The target was a MerR family transcriptional regulator from the Terrabacteria group, possibly a single domain of it.

Target sequence: MKTVNEVSKIAGISIRTLQYYDKIGLLKPSAYSESGYRLYGDEDLKVLQSILLFKALEFPLKEIKEIITSKHYSRNLKLKDKV

Starting nanobody, numbered sequentially along the chain: QVQLVESGGGSVQAGGSLRLSCAASGVLSRFDEIGWFRQAPGKQREFVAAINTVLDSTYYADSVKGRFTITRDNAKNTMYLQMDSLKPEDTAVYYCNAFLILLNGNSYDYWGQGTQVTVSS

A model of the two together, with the target as the first chain:
């Protein structure tokens, strides 16, 4: 499990971006530390990589959220558009 | 290049009202979040209110809930902060803010120069 600070360094994005993604329900941490810090697992990091790819392709965050939270997403990780 | 310009600050007695405006040179609806922060003398800048453009929702600091209302007018590229029931503790420089997540996933905050609000008892 990784903290928001560690994920920020690994992914090269701001902590504020990760907190915003949690706020809008695009990427929520899988756990919290005993002190209440956000914790991200390997599956969360895979989701983050997909978000960054869609963002680079100029998808609006609302559309990315719909794609990522779709019940079919885990079976269709290579899809560029919804089916 | 985004420029943000605040207006509407001034002096008012406790219990009074002010309306702040923030005019943007860019399109406000393209930002991921827009809002207001404030900084009192000798204190750190603190959050006041924001509009989340992805969820199309508003949220406020506990200290201003029920007294302040944030709105926007996309046609005028302007956001507003209506401040009612003002208290001396609301005295600060008020800054408009626009938050943008870049294509590479990094983010940037744009800030106005600030407008002074002074609330006398």
């Amino acid at each position: 499990m990784k903290t928001v600070n560690e994920v920020s360094k690994i992914a090269g994005i701001s902590i504020r971006t990760l907190q915003y993604y949690d706020k809008i329900g695009l990427l929520k941490p899988s756990a919290y530390s005993e002190s209440g810090y956000r914790l991200y697992g390997d599956e969360d990091l895979k989701v983050l990589q997909s978000i960054l790819l869609f963002k680079a392709l100029e998808f609006p965050l609302k559309e990315i959220k719909e794609i990522i939270t779709s019940k079919h997403y885990s079976r269709n990780l290579k899809l560029k558009d919804k089916v | 290049q985004v420029q943000l310009v605040e207006s509407g600050g001034g002096s008012v007695q406790a219990g009074g009202s002010l309306r702040l405006s923030c005019a943007a040179s860019g399109v406000l609806s393209r930002f991921d979040e827009i809002g207001w922060f404030r900084q009192a003398p000798g204190k750190q800048r603190e959050f006041v209110a924001a509009i989340n453009t992805v969820l199309d929702s508003t949220y406020y600091a506990d200290s201003v809930k029920g007294r302040f209302t944030i709105t926007r007018d996309n046609a005028k590229n302007t956001m507003y902060l209506q401040m009612d029931s003002l208290k001396p503790e609301d005295t600060a420089v008020y800054y408009c803010n626009a938050f943008l997540i870049l294509l590479n996933g990094n983010s940037y905050d744009y800030w106005g120069q600030g407008t002074q609000v002074t609330v006398s008892s």

Nothing was measured in a lab, so every structure and outcome here is a computed prediction.

## Mutant 1: D32→I, Y59→L

The binder's D32 lay against target Y20 and made a backbone hydrogen bond to it, while Y59 hydrogen-bonded to target K23. Predicted affinity fell sharply from that of the starting design, which remained the incumbent. No reliable complex emerged, and either lost polar side chain could have been responsible.

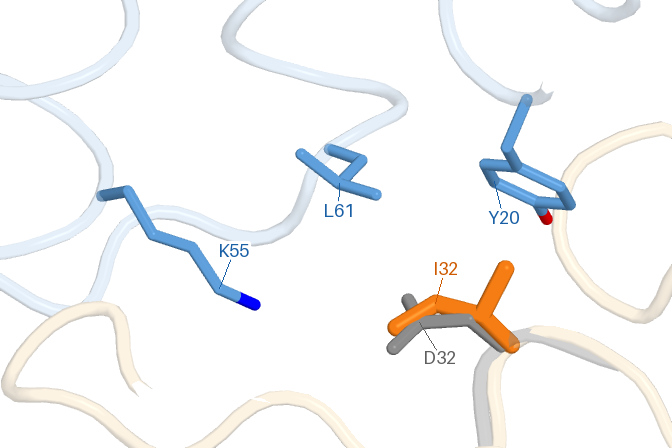
D32→I overlaid on the earlier pose near target Y20, K55 and L61, with the old side chain gray, the new one orange and the target's residues blue. The close-ups each come from a single predicted structure, whose polar contacts are dashed; the text counts only contacts that most of the models share.

## Mutant 2: E33→I, T53→S

Binder E33 formed a salt bridge with target K23 and touched Y20, which T53 only grazed. The mutant ranked far lower and could not be placed with confidence. Losing the charge pair seemed the likelier cause, though neither mutation was tested alone.

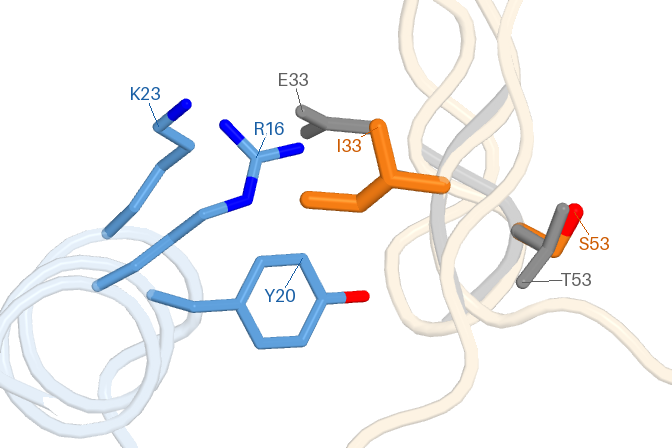
E33→I and T53→S on the earlier pose, with target R16, Y20 and K23.

## Mutant 3: L55→P, D109→S

Binder L55 rested on target I24, and D109 paired with target R16. Together the mutations were predicted to weaken binding greatly, leaving the pose uncertain. Proline may have distorted CDR2, and serine could not supply a countercharge for the arginine.

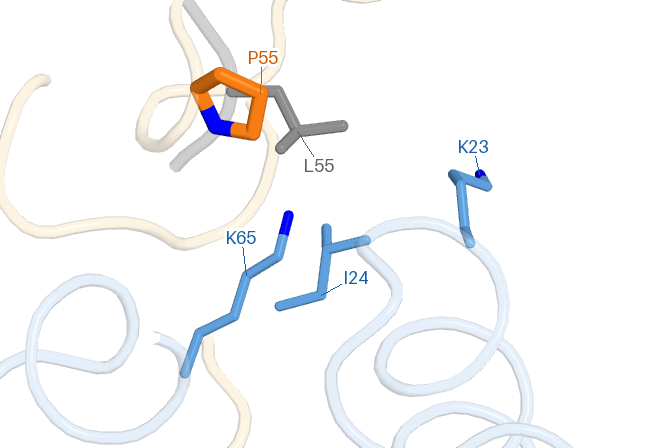
L55→P on the earlier pose, with target K23, I24 and K65.

## Mutant 4: F99→V, I101→W

In CDR3, F99 packed against target R16 and Y20. I101 sat among target T17, Y20, Y21 and K55, its backbone hydrogen-bonded to K55. Predicted affinity dropped steeply, with no dependable pose. Valine may have left a gap, or tryptophan may have overfilled a snug site.

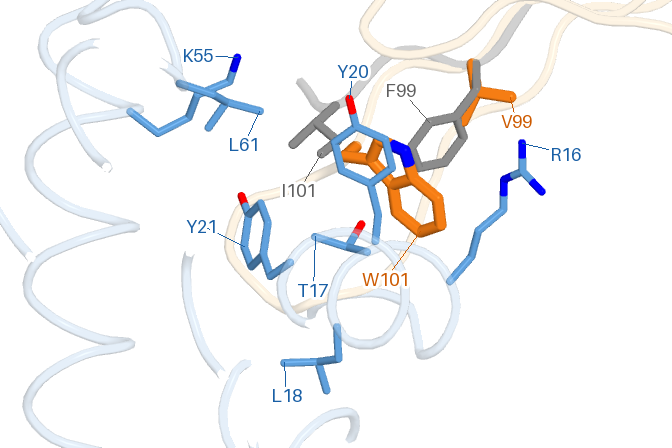
F99→V and I101→W on the earlier pose, with target R16, T17, Y20, Y21 and K55.

## Mutant 5: N52→D, I101→V

Binder N52 touched and hydrogen-bonded to target Y20, while I101 filled the site on the ring's CDR3 side. This mutant ranked higher and became the incumbent.

D52 kept the hydrogen bond, and V101 kept isoleucine's contacts while adding target L61. Elsewhere, binder D56 gained a salt bridge to target K62, although the Y59 hydrogen bond and some packing by V54 and D109 disappeared. A carboxylate may have accepted the tyrosine's hydrogen bond better than an amide, but the two mutations shared the credit.

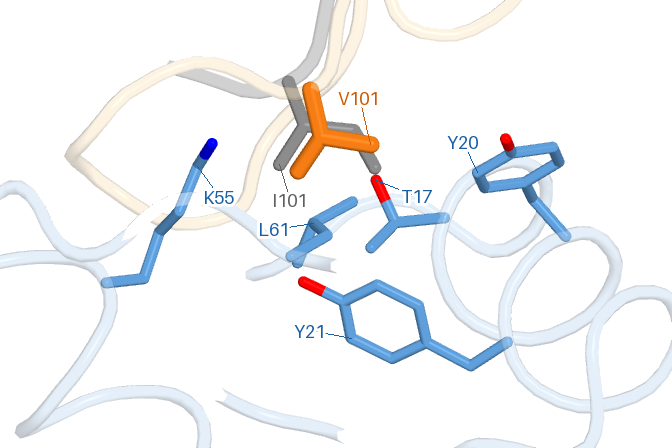
I101→V beside target T17, Y20, Y21, K55 and L61.

## Mutant 6: D52→I, L103→V

Binder D52 held the hydrogen bond to target Y20, and L103 lay against target E58. The pair was predicted to weaken binding severely and gave no trustworthy complex. Isoleucine's side chain could not hydrogen-bond to the tyrosine, and the shorter valine may also have lost contact.

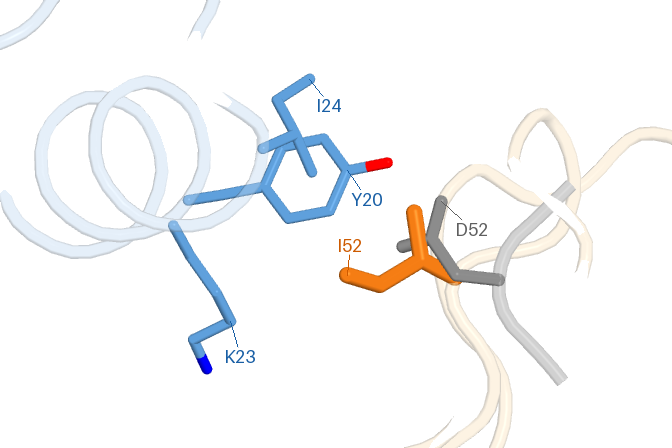
D52→I beside target Y20, K23 and I24.

## Mutant 7: F99→L

The ring of binder F99 contacted target R16 and Y20. With leucine there, predicted affinity plunged and the binder had no settled position. A flat aromatic face probably suited the arginine and tyrosine better than an aliphatic group, which could also account for mutant 4.

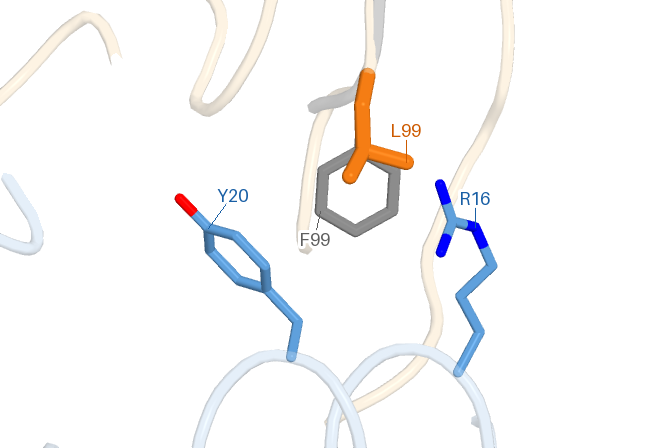
F99→L on the earlier pose, with target R16 and Y20.

## Mutant 8: L102→A, N106→L

Binder L102 only brushed target K55, and N106 hydrogen-bonded to the backbone of target S14. Predicted affinity rose, and both mutations were carried forward.

A102 stayed peripheral, while L106 packed against target I13. Binder G105 gained a backbone-to-backbone hydrogen bond with S14, and S107 now bonded to S14 through its backbone. The new nonpolar contact may have seated the loop better, though the alanine's share was unknown.

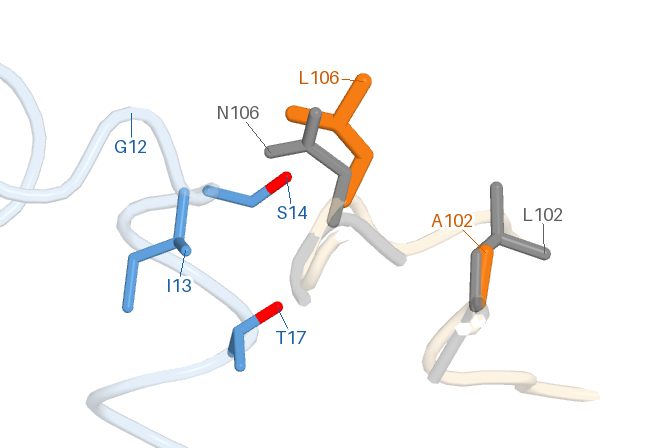
L102→A and N106→L with target G12, I13, S14 and T17.

## Mutant 9: D52→A, D56→N

These CDR2 aspartates supplied a hydrogen bond to target Y20 and the salt bridge to target K62, respectively. The mutant ranked far below the incumbent, without a credible pose. Removing both charges presumably loosened the loop's hold on this lysine-rich surface.

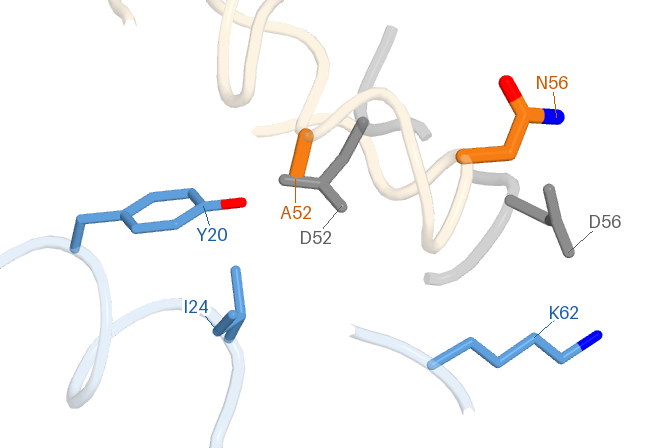
D52→A and D56→N with target Y20, I24 and K62.

## Mutant 10: L103→M, S107→Y

Binder L103 now packed against target K55 and E58, and S107 made its backbone hydrogen bond to target S14. Binding was predicted to weaken greatly. M103 merely skimmed the target around K55 and E58, while Y107 lay against S14 and R16 without the hydrogen bond. The bulky ring may have displaced the loop.

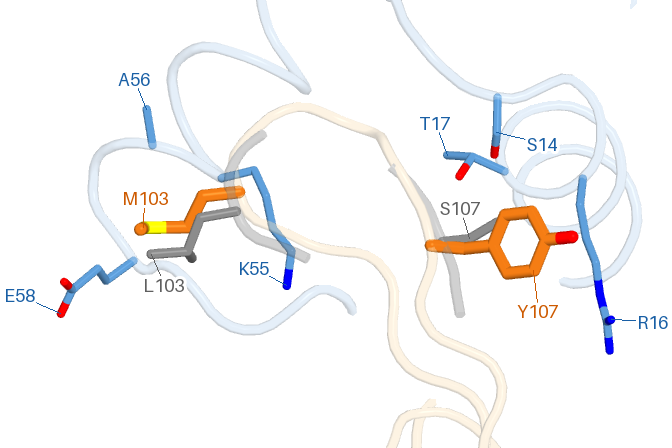
L103→M and S107→Y with target S14, R16, T17, K55, A56 and E58.

## Mutant 11: S107→Q

Here binder S107, the backbone partner of target S14, was changed alone. Predicted affinity fell heavily, and the docking became unreliable. Glutamine is polar too, so the result, like the tyrosine before it, suggested that the position needed a small side chain.

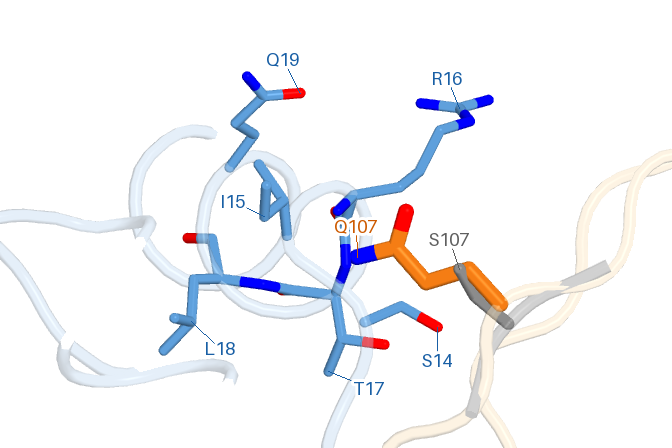
S107→Q on the earlier pose, with target S14 through Q19.

## Mutant 12: G105→A

The backbone of binder G105 hydrogen-bonded to target S14 and T17. The alanine mutant ranked lower. A105 touched target I13 and kept the T17 bond, and binder S107 picked up contact with target R16, but position 105 lost its bond to S14. Glycine probably allowed a close backbone approach that even a methyl group disturbed.

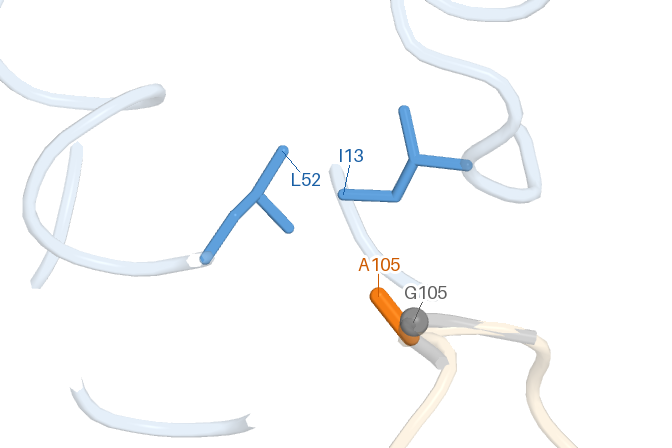
G105→A beside target I13 and L52.

## Mutant 13: V54→N

Binder V54 packed against target I24, L61 and K62. Asparagine was predicted to strengthen binding, and this mutant took over as the incumbent. N54 gave up the K62 contact but stayed against I24 and L61 and added a hydrogen bond to target Y20. A position that looked hydrophobic apparently benefited from a polar group able to reach the tyrosine.

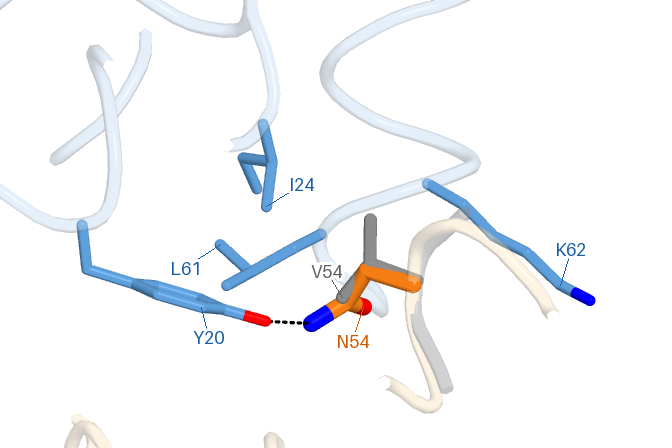
V54→N among target Y20, I24, L61 and K62.

## Mutant 14: V101→I

Binder V101 touched target Y20, Y21 and K55, with a backbone hydrogen bond to K55. Restoring isoleucine left predicted affinity essentially unchanged, so valine stayed. I101 kept those contacts and added target T17, and binder S107 gained a hydrogen bond to target S14. Either branched residue seemed to fit, hinting that D52 had driven the gain in mutant 5, albeit in a different background.

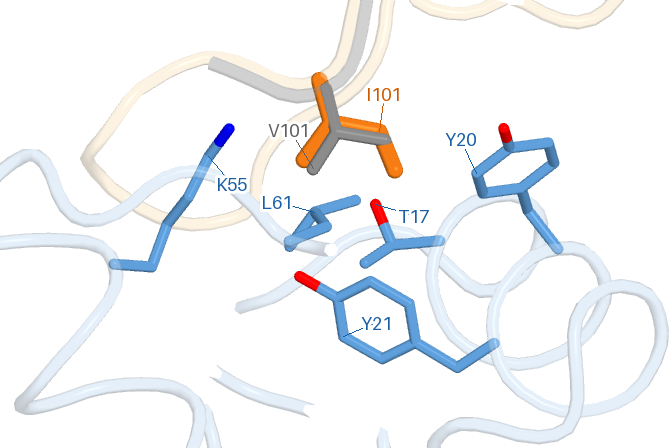
V101→I beside target T17, Y20, Y21, K55 and L61.

## Mutant 15: L55→F, L103→F

Binder L55 rested on target I24, and L103 on target K55 and E58. The double mutant ranked below the incumbent.

F55 spread onto target K62 and K65, F103 shifted to target A56, and binder Y59 touched target K23. However, the binder lost its D56 salt bridge, the D32 backbone hydrogen bond and V101's contact with target Y21. The larger rings probably gained peripheral packing by unsettling more useful interactions.

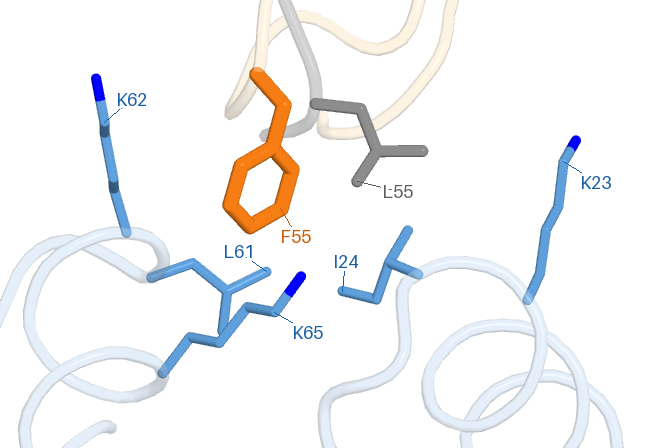
L55→F with target K23, I24, L61, K62 and K65.

## Mutant 16: F99→E, V101→S

Binder F99 and V101 both packed against target Y20, with F99 also covering R16 and V101 reaching Y21 and K55. The mutations were predicted to weaken binding drastically, and no convincing pose remained. Glutamate might have paired with the arginine, but two polar residues probably could not replace the nonpolar core.

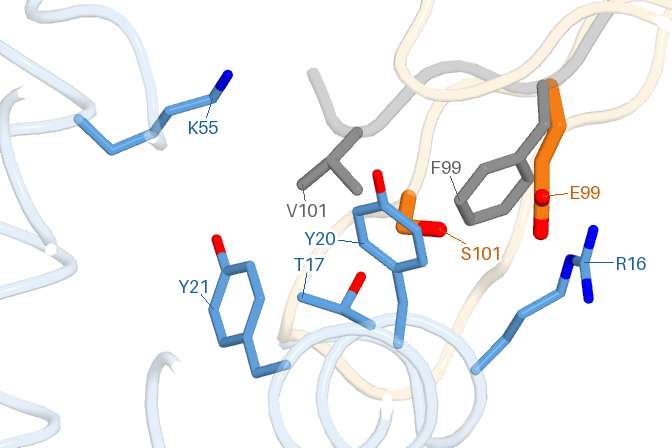
F99→E and V101→S on the earlier pose, with target R16, T17, Y20, Y21 and K55.

## Mutant 17: L103→D

Binder L103 lay across the oppositely charged target residues K55 and E58. With aspartate, predicted affinity fell. D103 formed a salt bridge with K55 but also sat close to E58, so repulsion and lost packing likely outweighed the new charge pair.

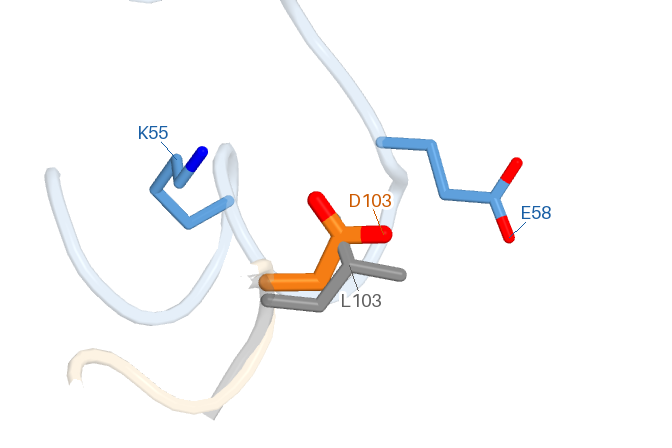
L103→D beside target K55 and E58.

## Mutant 18: D32→Y, L103→Y

Binder D32 touched target Y20 and bonded to it through the backbone, while L103 covered target K55 and E58. The mutant ranked much lower, and its placement was uncertain. Crowding at either site was plausible, but there were no reliable contacts to tell them apart.

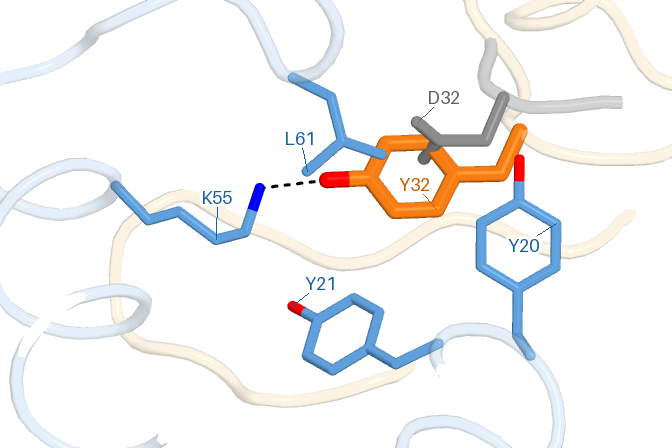
D32→Y with target Y20, Y21, K55 and L61.

## Mutant 19: D109→N

Binder D109 formed the salt bridge with target R16. The amide was predicted to weaken binding, and the incumbent stood. N109 hardly reached the arginine. Since the two side chains are nearly the same size, the charge was probably what mattered.

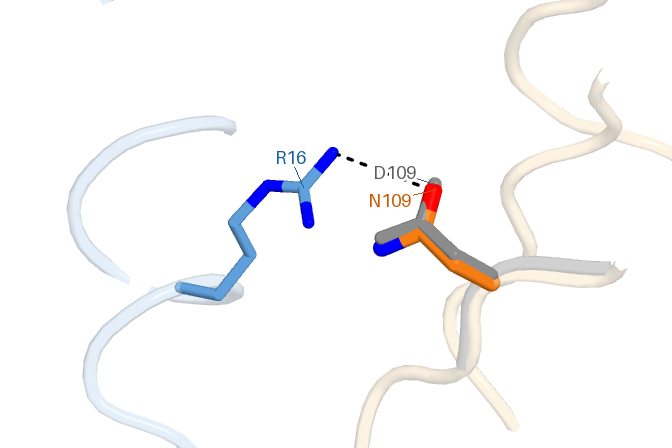
D109→N beside target R16.

## The final design

Mutant 13 was the best overall, carrying N52→D, V54→N, I101→V, L102→A and N106→L. It ranked far above the starting design and had a confidently predicted interface.

Final sequence: QVQLVESGGGSVQAGGSLRLSCAASGVLSRFDEIGWFRQAPGKQREFVAAIDTNLDSTYYADSVKGRFTITRDNAKNTMYLQMDSLKPEDTAVYYCNAFLVALNGLSYDYWGQGTQVTVSS

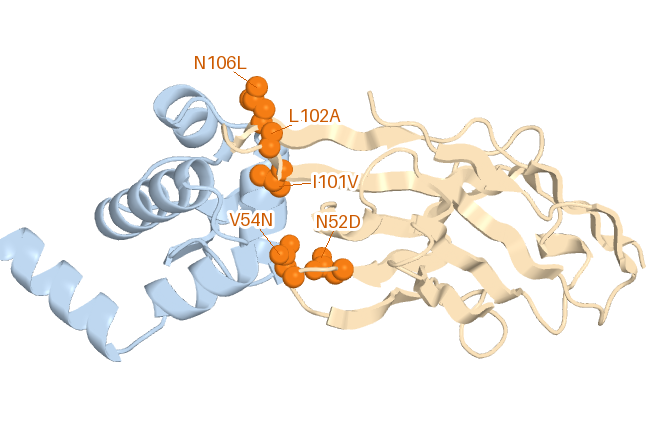
The final complex, with the target pale blue, the binder pale orange and the side chains that differ from the start as orange spheres.

## What the target wants

The predictions favored a binder built around target Y20. That meant hydrogen bonds from binder D52, N54 and the D32 backbone, an aromatic ring at 99, and valine or isoleucine at 101. Around this core, they favored acidic binder residues at 33, 56 and 109, facing target K23, K62 and R16, though only the charge at 109 was tested alone.

Along the target's I13 to T17 stretch, the predictions preferred glycine at binder 105 and a small serine at 107, both bonding through the backbone, with leucine at 106 against I13. Leucine also remained the choice at binder 55 and 103, although most alternatives there came paired with other mutations.

The changes to avoid were removing the ring at 99, enlarging 105 or 107, neutralizing 109, and placing an acid at 103 near target E58. Extra bulk that added contacts while displacing hydrogen bonds or salt bridges also lowered predicted affinity.